# Substitutions in a nanobody against a lupin cystatin domain-containing protein

Target, a cystatin domain-containing protein from Lupinus luteus (possibly just one domain): MAASFSVFVPIDHTDPSVREFATFAVAKHNRDSRQNLKFESVVKAEMKEADFPIYRIGLTAKNGDAVNNYETTNLETL

Starting nanobody: QVQLQESGGGLVQAGGSLRLSCAASGGTSGLLGMGWFRQAPGKEREFVAASFVITGRTYYADSVRGRFTISRDNAKNTVYLEMNSLKPEDTAVYYCAAYVVTLTTTPRGELETFWGQGTQVTVSS

Predicted complex (target, then binder):
């Protein structure tokens, strides 16, 4: 069996499932680092076909008054 | 950090059944899913099955579809692999995997994955 590699390709970042994963990632980050980031928006989303779909999501969140860019690699959207 | 404990491996006759378990503990907030990989002697580790927390969806390698069933106990962060109609080709060390979400300011490009120590499954003809 030969290993296959996929590449990330863009997908619709306005999909509600993508937003759900983004908010999950921010919430987990807040718990782990004792921060209080406020999720703002998804700015890009990409998907790679592997043994299962893998999503790479770019998002913004507020840290106080500052809006910063973040990335999360997640699994399947709803 | 996530710790994984596999159990349920052993020796079984071809056509038989086994049930593997893997319990995740520590660092389980942000758990996206759990799954199973296997590695036979002299071969690369290969995907077997995965089950995801949010969607409840399951995925199987073609070689095991219809014979193996993955399931989860959400309350216990435990995944099970019910293996039926076992073949000698299924002989391998079976590894539990856990997938955990991360948030970074720099691109990573890959899932954060934690591995168990593995459990031996041997199917004799």
């Amino acid at each position: 069996m030969a290993a296959s590699f996929s590449v990330f390709v863009p997908i619709d970042h306005t999909d509600p499932s993508v937003r759900e994963f983004a908010t999950f990632a921010v919430a987990k980050h807040n718990r782990d680092s004792r921060q209080n980031l406020k999720f703002e928006s998804v700015v890009k989303a990409e998907m790679k076909e592997a043994d299962f779909p893998i999503y790479r999501i770019g998002l913004t969140a507020k840290n106080g008054d500052a809006v910063n860019n973040y990335e999360t690699t997640n699994l399947e959207t709803l | 950090q996530v710790q994984l404990q596999e159990s349920g491996g052993g020796l079984v006759q071809a056509g038989g059944s086994l049930r593997l378990s893997c319990a995740a503990s520590g660092g389980t907030s942000g758990l996206l899913g759990m799954g199973w990989f296997r590695q036979a002697p002299g071969k690369e580790r290969e995907f077997v099955a995965a089950s995801f927390v949010i969607t409840g969806r399951t995925y199987y390698a073609d070689s095991v579809r219809g014979r193996f069933t993955i399931s989860r106990d959400n309350a216990k962060n435990t995944v099970y692999l019910e293996m039926n109609s076992l073949k000698p080709e299924d002989t391998a060390v079976y590894y539990c995997a856990a997938y955990v979400v991360t948030l970074t300011t720099t691109p990573r490009g890959e899932l954060e994955t934690f591995w168990g120590q593995g459990t031996q499954v041997t199917v004799s003809s």

The site includes a helix (target F21 to R31), a strand and its following loop (N69 to T77), and a patch around target F52. Numbering runs sequentially along each chain, without an antibody scheme. All structures and binding effects here are computed, so experiments could disagree.

At the start, binder CDR3 reaches the helix and pairs its backbone with target E71. Binder F47, A50, F52 and Y59 surround target F52.

## Step 1: Y99R/L103Y

Both positions are in CDR3. Binder Y99 rests on target F52 and L75, while L103 nestles among target V26, H29, L59 and Y70.

The change is predicted to decrease affinity sharply, so it is dropped. No reliable pose emerges. Charge against a nonpolar patch or extra bulk in a pocket could each be responsible.

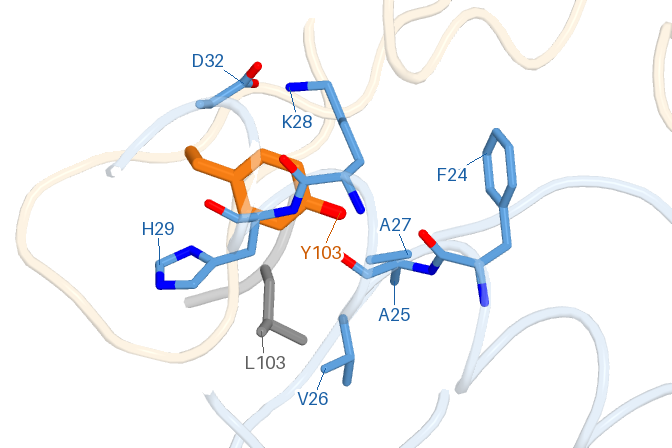
L103Y laid onto the baseline's pose near target V26 and H29, with the old side chain gray, the new one orange and target residues blue. Only one of the repeated predictions is pictured each time, with dashes for its possible hydrogen bonds; some don't hold up in repeat predictions, and the text doesn't count them.

## Step 2: T105V/L111V

In CDR3, T105 touches target Y70, and L111 lies against target F52, T73 and L75.

Under this variant, interaction is expected to be disfavoured, and the baseline stays. The binder's placement is uncertain. Valine may be too short at 111, though the substitutions cannot be separated.

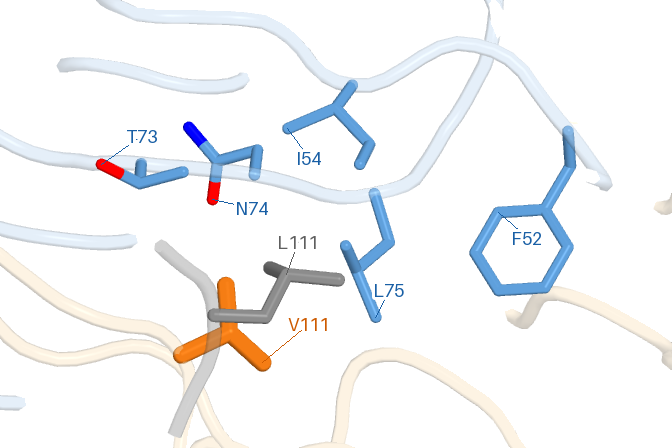
L111V beside target F52, T73 and L75.

## Step 3: Y99V/V101I

Binder Y99 covers target F52 and L75. Nearby V101 meets target F24, A25 and K28, with a backbone hydrogen bond to K28.

Relative to the baseline, the pair is predicted to bind far worse and is discarded. Without a dependable pose, I can only suggest that the ring is missed or that isoleucine crowds the helix.

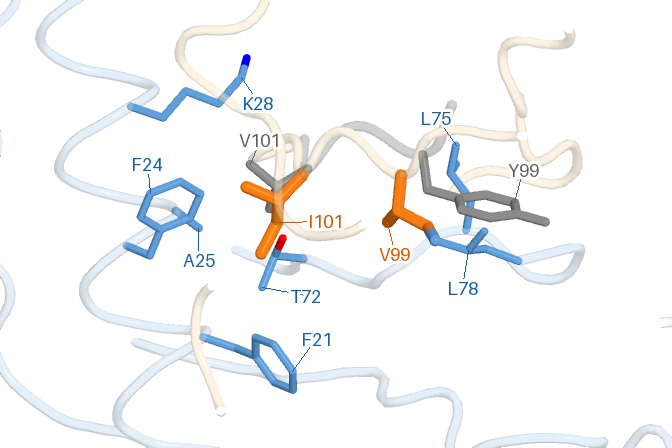
Y99V/V101I with target F24, A25, K28 and L75.

## Step 4: G33Y

Binder G33, in CDR1, has no consistent contact with the target.

With G33Y, predicted binding goes down, so glycine stays. The complex cannot be modelled with confidence. Perhaps a large ring does not fit here, or the loop needs glycine's backbone freedom.

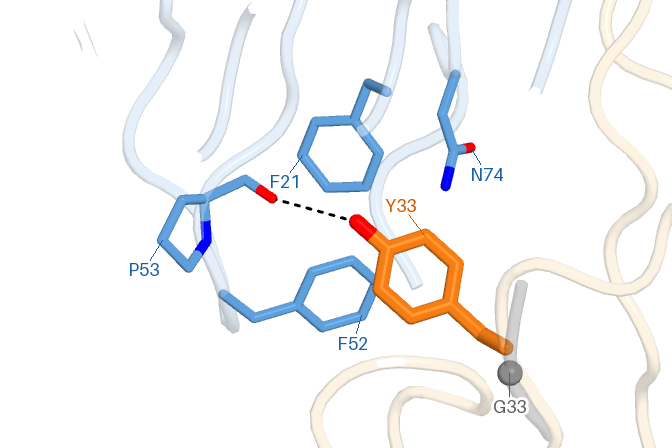
G33Y with target F21, F52, P53 and N74.

## Step 5: I54R/T105P

Binder I54, in CDR2, leans on target F24, and T105, in CDR3, on target Y70.

The modelled grip tightens greatly, making this the new baseline. R54 only grazes target F21, P105 brushes target N69 and Y70, and binder F52 gains contact with target E76. These contacts hardly explain so large a gain. Proline might preorganize CDR3, but neither substitution is tested alone.

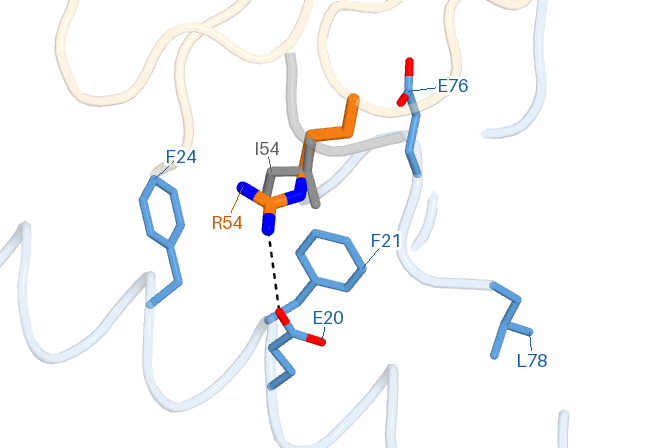
I54R with target E20, F21, F24 and E76.

## Step 6: R108G

In CDR3, R108 hydrogen-bonds to target E71 through its backbone.

The substitution increases predicted affinity and is carried forward. G108 keeps that bond, the backbone of binder G109 now bonds to target R56, and binder E110 forms a salt bridge with target K48. Glycine may let the loop settle, and removing a positive charge near target R56 may help.

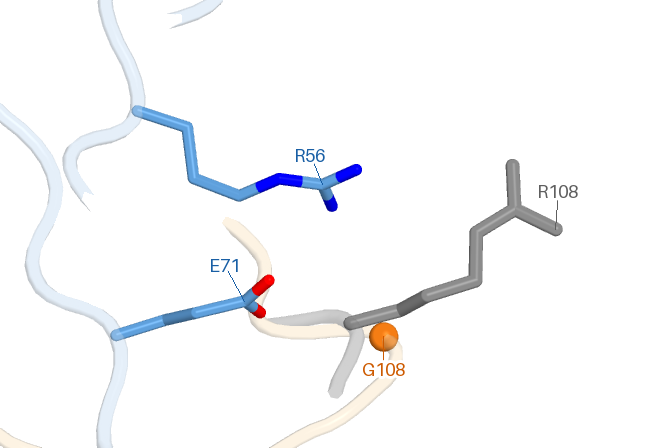
R108G beside target R56 and E71.

## Step 7: F52I

Binder F52, in CDR2, sits against target F52 and L75.

Interaction is expected to be essentially unaffected, and the baseline stands. Isoleucine touches target E76 instead, while binder T55 loses a backbone hydrogen bond to E76. The binder's ring appears dispensable here.

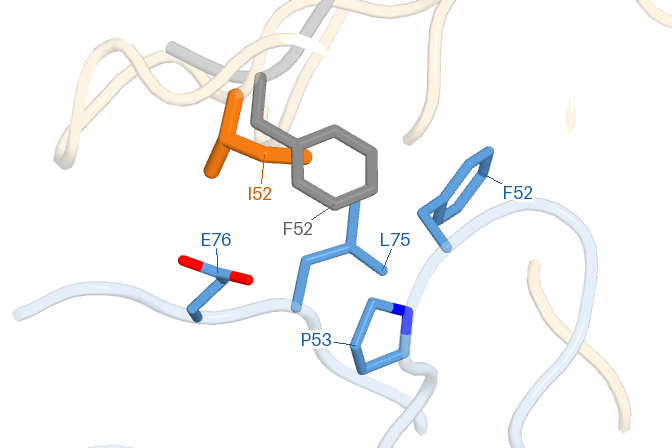
Binder F52I with target F52, L75 and E76.

## Step 8: F52Q/T106I

Binder F52 contacts target F52 and L75. In CDR3, T106 pairs backbones with target N69 and lies along N69, Y70 and E71.

The pair is predicted to bind about as well as the baseline and is not kept. Q52 touches target L75 and hydrogen-bonds to its backbone, I106 only skims target E71, and binder T55 again loses its backbone bond to E76. The new bond may offset the losses.

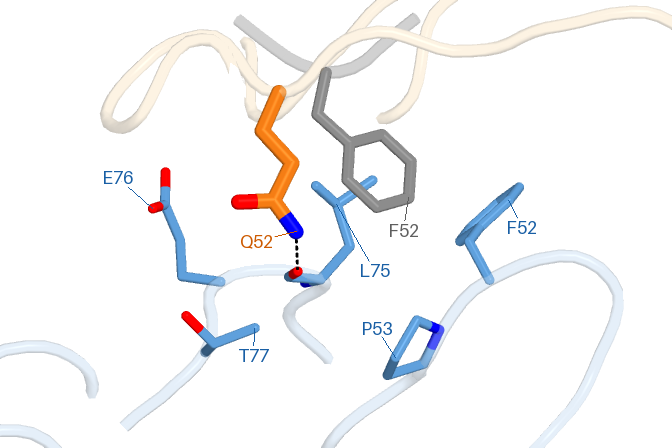
Binder F52Q with target F52, L75 and E76.

## Step 9: R54G/L103W

In the current baseline, R54 rests on target E76 and makes a backbone hydrogen bond to it. Binder L103 still fills the pocket between helix and strands.

Computed binding falls steeply, and the pair is dropped. No trustworthy pose results. Tryptophan plausibly overfills the pocket, as tyrosine may in step 1, although glycine could also loosen CDR2.

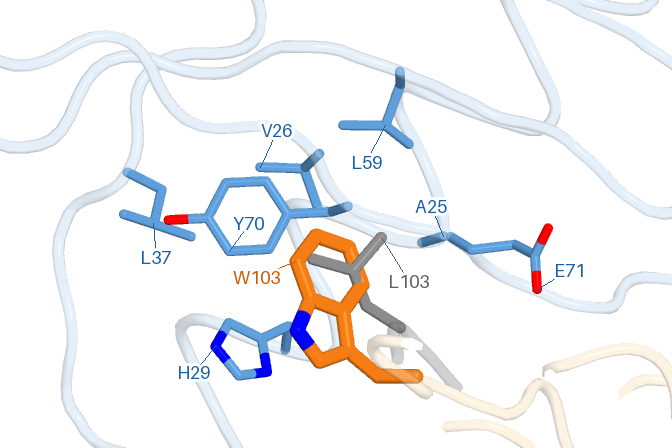
L103W among target V26, H29, L59 and Y70.

## Step 10: R54D

This reverses the charge of binder R54, which lies against target E76.

The modelled grip neither tightens nor loosens appreciably, so arginine stays. D54 keeps the packing and backbone bond despite putting like charges close together. Charge therefore seems to matter little at this position.

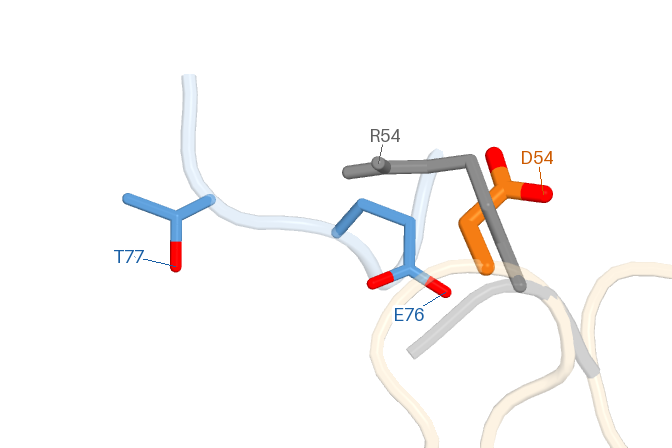
R54D beside target E76 and T77.

## Step 11: T106S

Binder T106 runs along target N69 to E71, with its backbone paired to N69.

Removing its methyl group increases predicted affinity, and S106 joins the baseline. Serine preserves those contacts and adds a hydrogen bond to target E71, while binder V53 gains a backbone bond to target E76. The unbranched side chain may orient its hydroxyl more freely.

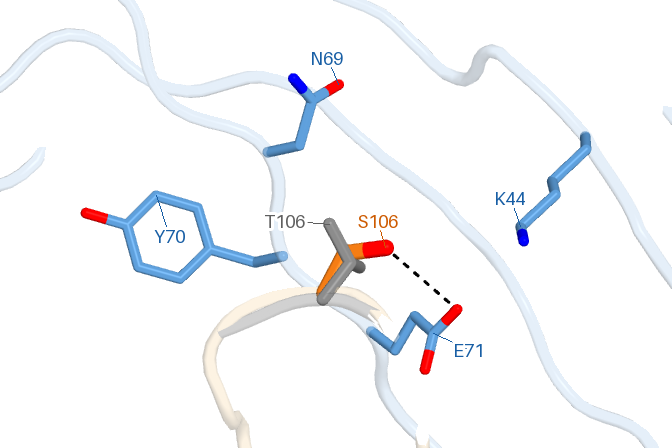
T106S with target N69, Y70 and E71.

## Step 12: F52L/Y99L

Both binder rings contact target F52 and L75, and binder F52 also reaches target E76.

Interaction is expected to be strongly disfavoured, so both rings stay. L99 keeps the same partners, but binder L52 and L111 lose target F52, and G109 loses its bond to target R56. Since position 52 tolerates other nonaromatic residues, I suspect Y99L, or the removal of both rings together.

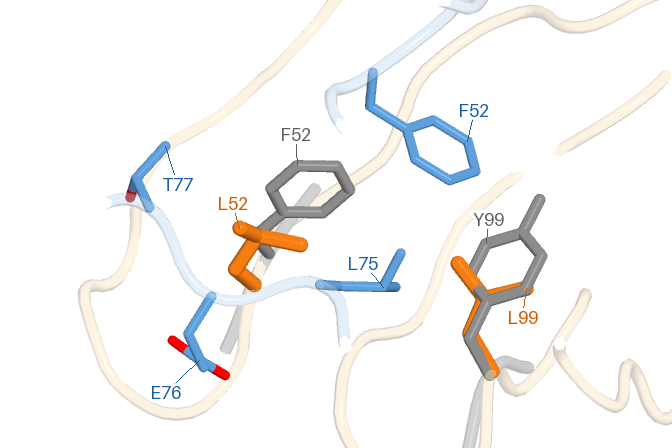
Binder F52L/Y99L with target F52, L75 and E76.

## Step 13: Y99H

A smaller, more polar ring replaces binder Y99 against target F52 and L75.

Y99H is predicted to bind much like the baseline and is not adopted. Histidine keeps both contacts, though binder V53 loses its backbone bond to target E76. A flat ring may be enough here.

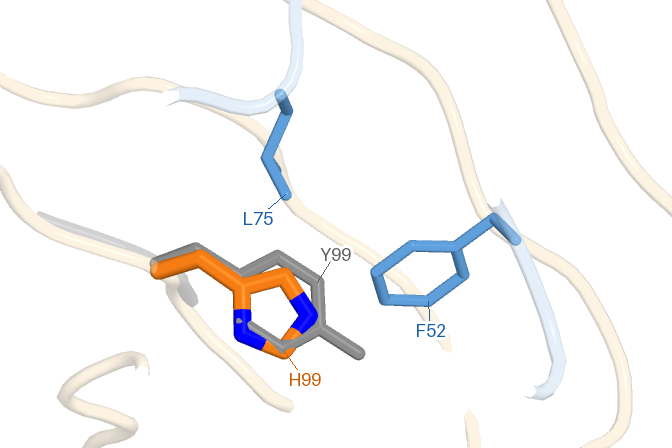
Y99H beside target F52 and L75.

## Step 14: R54I/G109P

Binder R54 now hydrogen-bonds to the backbone of target T77 as well as contacting E76. The backbone of G109, in CDR3, bonds to target R56 and E71.

Predicted binding is roughly flat, leaving the baseline in place. Binder I54 keeps the E76 contacts but loses T77, and P109, which lacks a backbone NH, makes no lasting contact. Binder E110 may compensate by touching target F8 and K48 and forming a backbone bond to T73.

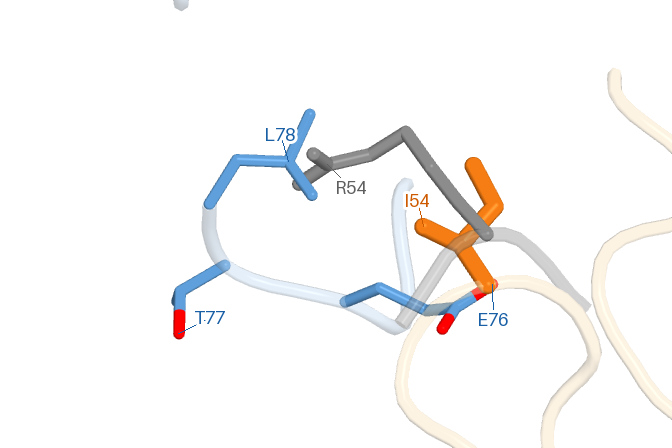
R54I with target E76, T77 and L78.

## Step 15: Y99W

Here a larger ring replaces binder Y99 on target F52 and L75.

The modelled grip is about the same, and tyrosine stays. Tryptophan meets the same residues, suggesting that there is room for extra bulk but little to gain from it.

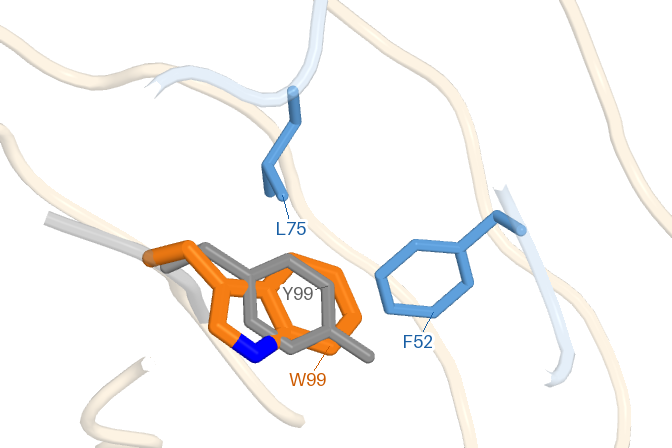
Y99W beside target F52 and L75.

## Step 16: L32S

In CDR1, L32 bridges target F21 on the helix and target N74 and L75.

The substitution greatly decreases predicted affinity and is discarded. Serine still touches target L75 and hydrogen-bonds to its backbone and to N74, but loses F21. Binder R54 gains a salt bridge to target E20, and V101 reaches target N74. These additions apparently cannot replace leucine's buried nonpolar surface.

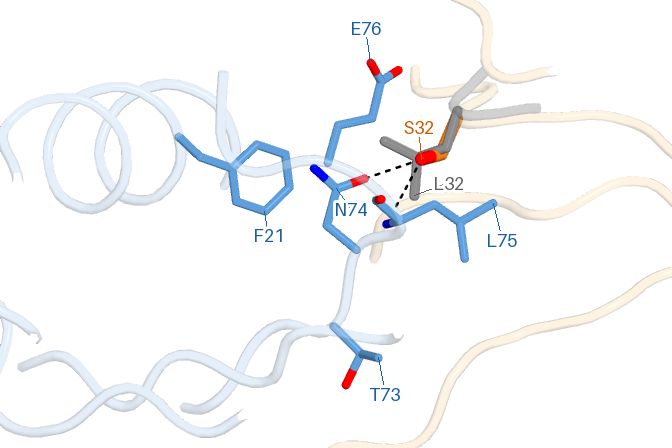
L32S with target F21, N74 and L75.

## What this target wants from a binder

The best design carries I54R/T105P/T106S/R108G. Its interface is confidently modelled, and it is predicted to bind far better than the start.

Final sequence: QVQLQESGGGLVQAGGSLRLSCAASGGTSGLLGMGWFRQAPGKEREFVAASFVRTGRTYYADSVRGRFTISRDNAKNTVYLEMNSLKPEDTAVYYCAAYVVTLTPSPGGELETFWGQGTQVTVSS

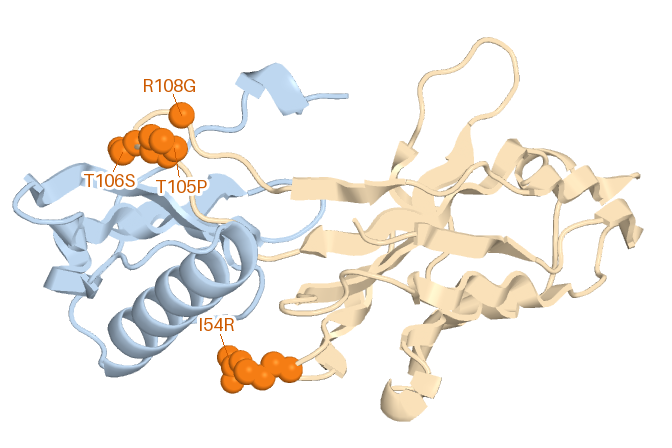
The final complex, with the target pale blue, the binder pale orange and side chains that differ from the start as orange spheres.

The predictions favor nonpolar cover over target F52, L75 and the helix. That means keeping leucine at binder 32 and probably an aromatic ring at 99, where tyrosine, histidine and tryptophan fare alike. Binder V101, L103 and L111 also look worth keeping, though that evidence comes from paired substitutions. Binder F47, A50 and Y59 contact target F52 but are untested.

Along target N69 to T72, the predictions favor a CDR3 that makes backbone hydrogen bonds, with serine at 106 and glycine at 108. Binder P105 and R54 arrive together with a large gain, yet position 54 later tolerates very different side chains. Binder 52 also accepts isoleucine.

On these predictions, avoid serine at binder 32 and tyrosine at 33, and be wary of nonaromatic residues at 99, large rings at 103 and a shorter side chain at 111.